# Fitting a minibinder to an anti-sigma factor antagonist

A phenylalanine sits on a loop of this target, an anti-sigma factor antagonist, beside helices that mix hydrophobic, polar and charged side chains. A 77-residue minibinder with three helices was modelled against that surface. Every structure and binding verdict here came from computation, not experiment.

Target sequence: MEAASRTGTPRVSRADRLSVETRPGRGPGTVVLTLDGELDHDTAEPLRDALETHSGVGRVVVDCSGLQFCDSTGLNLLLRARLRLLAAGGHVDLTGLRSPVDRIFEITGALKVFRVYEDVDAALAAPEA

Starting binder: SLYTPEVLREREEYLRESFRSKGLFDNLYDILVNELGMTPEQARARLRRVRRGLAEFWLEEFRRRVRERERRRRARQ

In silico complex, binder last:
């Protein structure tokens, strides 16, 4: 059990601040990654690993409905995964972007290059293009 | 899980440094020029504004969260 420090640093118990759950989507070649928590340079490794593991599938749907924070590392990770999957003929789609995280994607213009859906069900119901 | 003033100061410093990330802005530059058809000059100007906007947005959001947390704490008392 990790005792809370009085120095103010352990609130960034970084490995514990993001969870990434993987499940199959509808049909072969689709994977859903569900994010919960904060995505930053300290917490990015589980998502990086999941995106690398599934870089050969036709479609990765990233459910951001539990995502409460995303910094430049997190955004860059998603943009790089997008390029990698596109090069292999696949896609990275986003769902459930909410305030305040959706504003990061809006400010950067990233919303223009991702396919974005309200939720996972909407993404999985959409025809693949 | 609650933000003290010391944690907020550290978070603000982290955010300023995070949104100076070279790797993100190299990727955004390539998208703006190669996929969205901007000139290099247009892309660089856009990215200067983006960098400033990202840092300011998160700083305002954290300050808003602190004010909201204090409002709830005072209402409880």

In the starting model, the binder's first helix lay against target H41, D71 and S72. Its second ran past target N76, L79 and R82, and its third covered target F69, I104, I107 and T108. Each trial edited the best design so far, called the parent, and was compared with it.

## Trial 1: N27T

Binder N27, on helix 2, hydrogen-bonded to target N76. Changing it to threonine sent predicted affinity sharply up, and N27T was carried forward.

T27 kept the hydrogen bond and also packed against target L79, while binder I31 reached target L83. Threonine carries both a hydroxyl and a methyl group, which probably suits a spot where polar and hydrophobic surfaces meet.

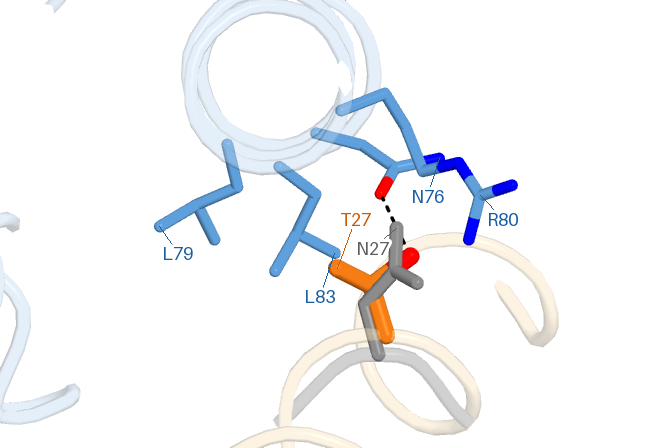
N27T beside target N76, L79, R80 and L83, with the old side chain gray, the new one orange and target residues blue. The close-ups each come from a single predicted structure, whose polar contacts are dashed; the text goes by what most predictions agree on, which may be fewer bonds.

## Trial 2: G23Q and V50N

Binder G23, on helix 2, grazed target N76, and V50, on helix 3, rested against target T108. Versus the parent, the G23Q/V50N variant was probably the weaker binder, and it was set aside.

Q23 still only brushed N76. N50 touched target I107 and T108 and hydrogen-bonded to the I107 backbone. Burying a polar amide may have cost more than that bond repaid, though neither edit was tested alone.

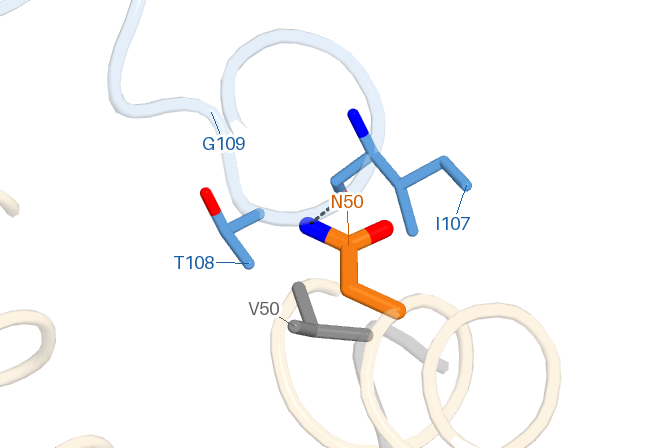
V50N with target I107, T108 and G109.

## Trial 3: E35V

Binder E35, on helix 2, formed a salt bridge with target R82. The E35V variant showed poorer predicted binding, so glutamate stayed.

Valine only skimmed target L83. Short and uncharged, it could not pair with the arginine, which likely explains the loss.

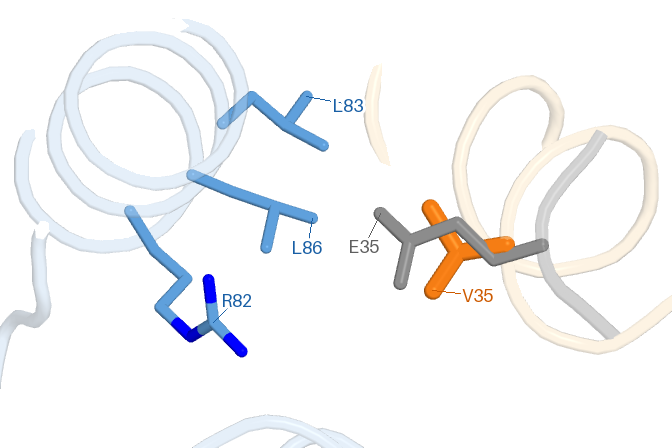
E35V near target R82, L83 and L86.

## Trial 4: L32Y and W58F

Binder L32, on helix 2, had no lasting target contact, while W58, on helix 3, lay against target F69 and I104. With L32Y and W58F together, predicted affinity went up, and both joined the parent.

Y32 hydrogen-bonded to the backbone of target T108, and F58 kept tryptophan's partners while adding target D71. Binder S18 and S21 gained hydrogen bonds with target S72, and binder R20 met target H41. The new hydroxyl, a better-seated ring or both could have been responsible.

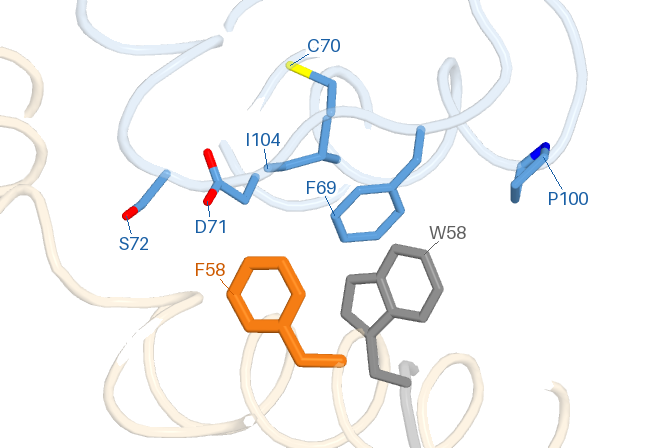
W58F among target F69, C70, D71, S72, P100 and I104.

## Trial 5: R46S

Binder R46, on helix 3, hydrogen-bonded to the backbone of target I107 but sat near another positive charge, target K112. The R46S variant was predicted to bind about as well as the parent, which was retained.

Serine made no consistent contact. Losing a hydrogen bond and relieving a repulsion may have roughly cancelled out.

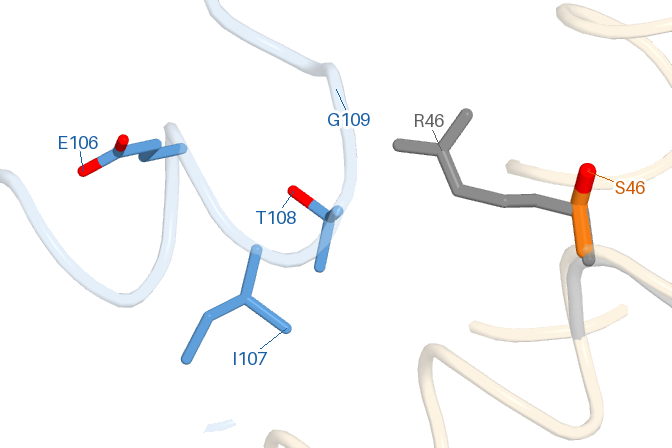
R46S alongside target E106, I107, T108 and G109.

## Trial 6: F58L

The ring of binder F58 touched target F69, D71 and I104. The F58L variant showed weaker binding in the model and was dropped.

Leucine reached F69 and D71 but not I104, and the contacts recently gained by binder S18, R20 and S21 disappeared. Hydrophobicity alone seemed insufficient here: an aromatic ring may be needed to span the target's loop and helix.

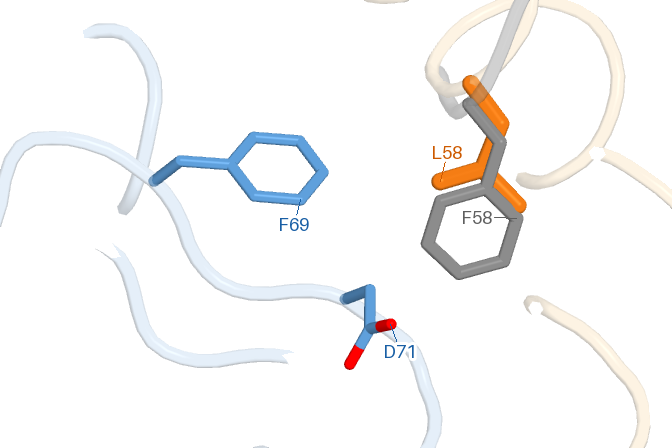
F58L with target F69 and D71, the old binder laid onto the new pose.

## Trial 7: L24R

Binder L24, on helix 2, nestled against target S72, L75 and N76. With arginine in its place, computed affinity fell steeply, and leucine stayed.

R24 gave up that packing for a hydrogen bond to target T73. The whole binder shifted, losing hydrogen bonds to target S72. A long, charged side chain probably could not settle into the space that leucine filled.

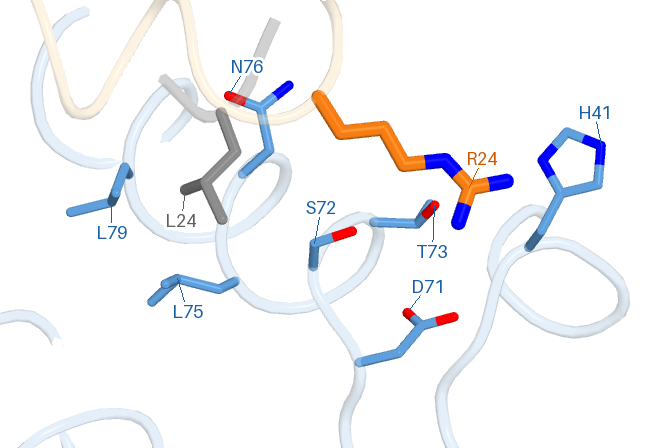
L24R amid target residues including S72, T73, L75 and N76.

## Trial 8: Y3F and F57A

Binder Y3, in a loop near the N-terminus, had no steady partner, while F57, on helix 3, spread across target F69, P100, R103 and I107. Versus the parent, the Y3F/F57A variant was probably an equally good binder. Neither edit was kept.

F3 remained unengaged, and A57 touched only R103. Binder E60 gained a salt bridge with that same arginine, which may have offset the missing ring. Alternatively, F57 contributed less than its broad footprint suggested.

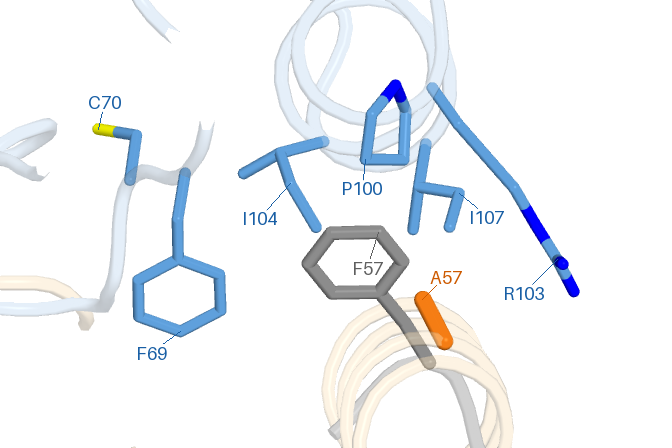
F57A facing target F69, C70, P100, R103, I104 and I107.

## Trial 9: V50L and L54M

On binder helix 3, V50 and L54 both pressed against target I107 and T108, with L54 also reaching target I104. The V50L/L54M variant showed much poorer predicted binding and was discarded.

M54 kept the same partners, but L50 lost I107. The pose moved, breaking contacts from binder S18, R20 and S21. Reshaping side chains one helical turn apart may have crowded a close-fitting patch, though this trial could not apportion the blame.

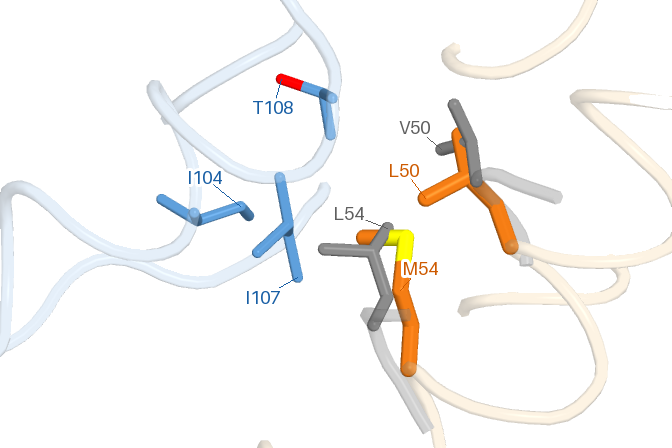
V50L and L54M against target I104, I107 and T108.

## Trial 10: S21A

Binder S21, in the loop after helix 1, touched target S72 and T73 and hydrogen-bonded to target S72 and N76. Predicted affinity stayed about flat with S21A, and the parent stood.

Alanine lost the bond to N76 but preserved the packing and the backbone hydrogen bond with S72. The serine hydroxyl therefore appeared dispensable.

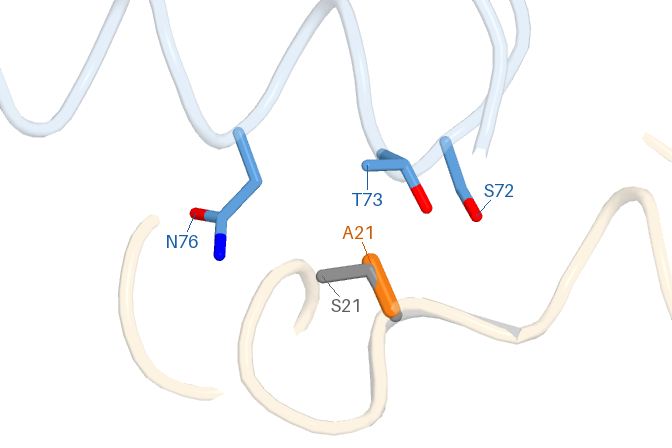
S21A next to target S72, T73 and N76.

## Trial 11: Y14F

Binder Y14, on helix 1, made only glancing contact with target F69. Versus the parent, the Y14F variant was predicted to be the stronger binder, and it became the new parent.

F14 packed against F69, and binder F57 gained contact with target I104. Removing the hydroxyl probably let the ring settle beside its aromatic neighbour without burying a polar group.

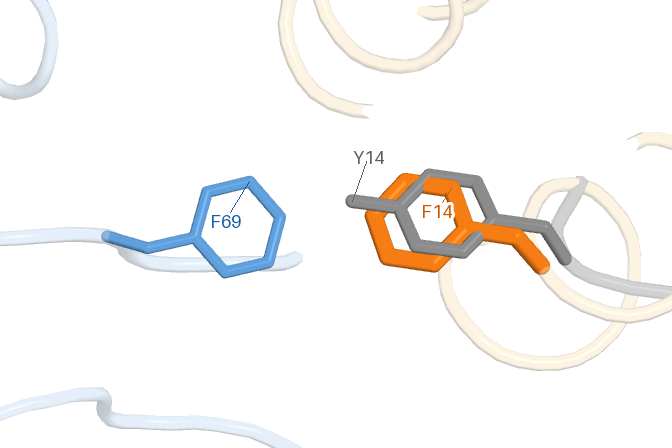
Y14F beside target F69.

## Trial 12: E61T

Binder E61, on helix 3, leaned on target F69 while lying near the like charge of target E38. The E61T variant showed essentially unchanged predicted binding and was not adopted.

Threonine kept the F69 contact and removed the charge conflict, but binder F57 lost target I107. These effects may have balanced, or each may have been small.

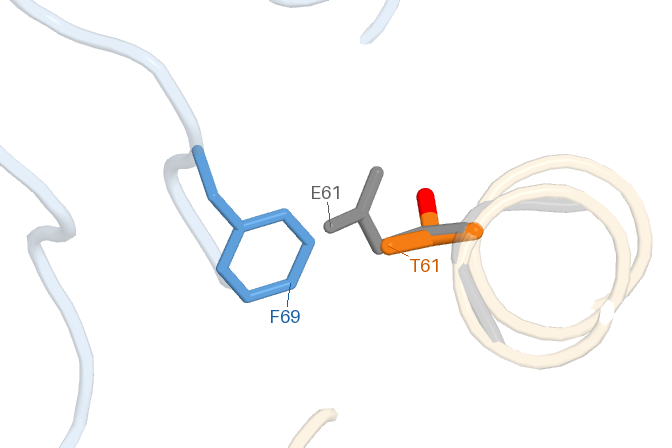
E61T with target F69.

## Trial 13: E60Y

In this parent, binder E60 on helix 3 formed a salt bridge with target R103. Swapping it for tyrosine left computed affinity roughly level, so the parent remained.

Y60 found no stable partner. The bridge apparently added little, as is common for charge pairs exposed to water.

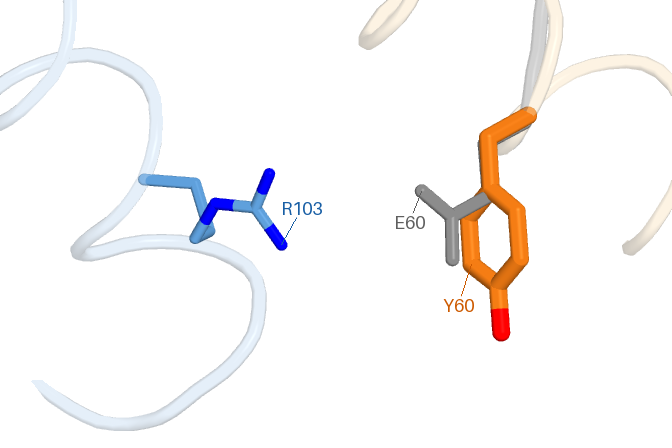
E60Y near target R103.

## Trial 14: G23Y and F58K

Binder G23 lay just within reach of target N76, while F58 sat against target F69, D71 and I104. The G23Y/F58K variant was expected to bind far more weakly than the parent and was rejected.

Y23 still hardly met N76, and K58 only grazed F69 and D71. On helix 1, binder F14 lost target F69, and binder E17 lost contacts with target H41. A charge replacing the ring at 58 was the likelier cause, in line with F58L, although G23Y may have contributed.

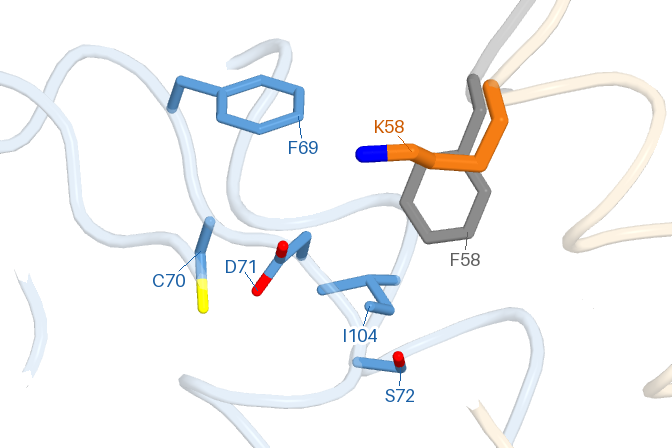
F58K among target F69, C70, D71, S72 and I104.

## Trial 15: L24Q and E35D

On binder helix 2, L24 contacted target S72, L75 and N76, and E35 paired with target R82. The L24Q/E35D variant showed poorer modelled binding and was not kept.

D35 preserved the salt bridge. Q24 hydrogen-bonded to S72 but lost L75, the hydrophobic member of that patch. This points toward L24Q, much as with arginine at the same position, but the paired edits leave room for doubt.

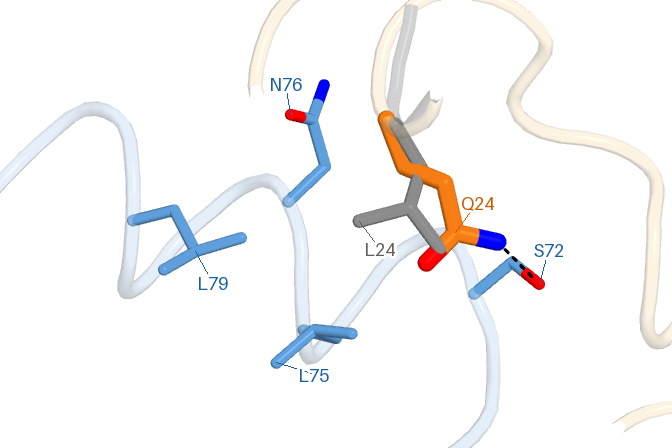
L24Q with target S72, L75, N76 and L79.

## Trial 16: L54M

Binder L54, resting on target I104, I107 and T108, was now changed to methionine on its own. Predicted affinity held about steady, and leucine was retained.

M54 kept I104 and T108 and traded I107 for target S72, so a flexible hydrophobic substitute seemed acceptable. The large drop in trial 9 thus probably came from V50L or the combination, although the parent had since acquired Y14F.

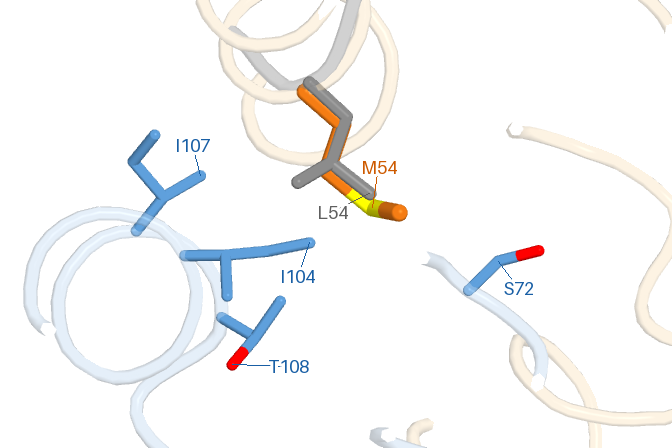
L54M against target S72, I104, I107 and T108.

## Trial 17: F14D

Binder F14 lay against target F69. Versus the parent, the F14D variant was probably the weaker binder, and phenylalanine stayed.

Aspartate made no lasting contact. Further along helix 1, binder E17 lost contacts with target H41, and binder S18 lost its backbone-to-backbone bond with target S72. The ring likely helped seat this stretch of helix in a way that a small, charged group could not.

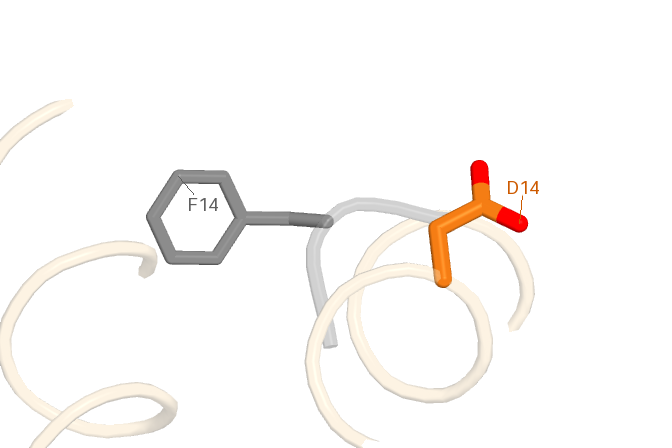
F14D, with the old binder laid onto the new pose.

## Trial 18: S18K and L24A

Binder S18, on helix 1, made backbone hydrogen bonds with target S72, and binder L24 covered target S72, L75 and N76. The S18K/L24A variant showed weaker predicted binding, leaving the parent in place.

K18 kept those bonds, formed a salt bridge with target D40 and touched target F69 and D71. A24 reached only N76, and binder F14 and E17 lost contacts. Shrinking the leucine may have outweighed lysine's gains, or lysine itself may have disturbed helix 1.

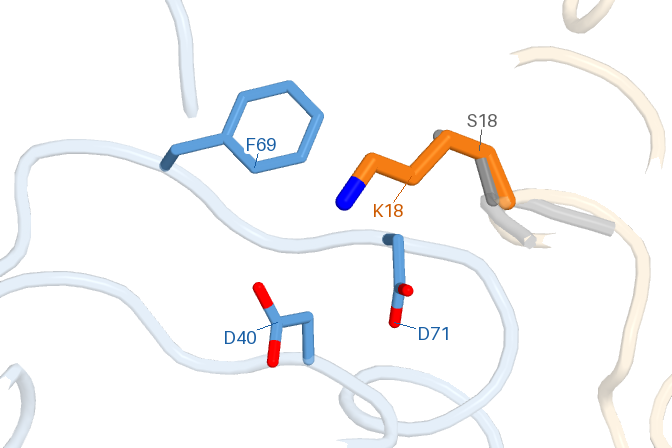
S18K near target D40, F69 and D71.

## The final design

The best design came from trial 11 and carried Y14F, N27T, L32Y and W58F. It was predicted to bind far better than the start, with a confidently modelled interface.

Final binder: SLYTPEVLREREEFLRESFRSKGLFDTLYDIYVNELGMTPEQARARLRRVRRGLAEFFLEEFRRRVRERERRRRARQ

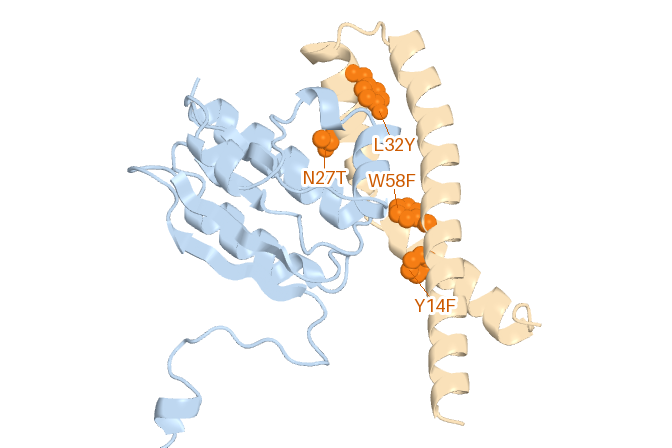
The whole final complex, with the target pale blue, the binder pale orange and side chains that differ from the start shown as orange spheres.

## What this target wants from a binder

The predictions favor aromatic rings around target F69. Phenylalanine at binder position 14 outperformed tyrosine and aspartate. At 58 it also reached target I104 and outperformed leucine, while a variant with lysine there fared far worse.

Along binder helix 2, they favor leucine at 24 against target L75, threonine at 27 between target N76 and L79, and an acidic residue at 35 facing target R82. Tyrosine at 32 can bond to the target T108 backbone, though its benefit was never separated from that of W58F. Against target I104, I107 and T108, the models suggest a compact valine at binder position 50 and leucine or methionine at 54.

Binder positions 21, 46, 57, 60 and 61 tolerated the substitutions tried, so a visible contact was not always an important one. The predictions chiefly argue against putting charged or polar groups at binder positions 14, 24, 50 and 58, or trimming the side chains at 24 and 58, though some of that evidence came from paired edits. Variants that gained a hydrogen bond by replacing the hydrophobic residue at 24 or 50 were all predicted to bind more weakly.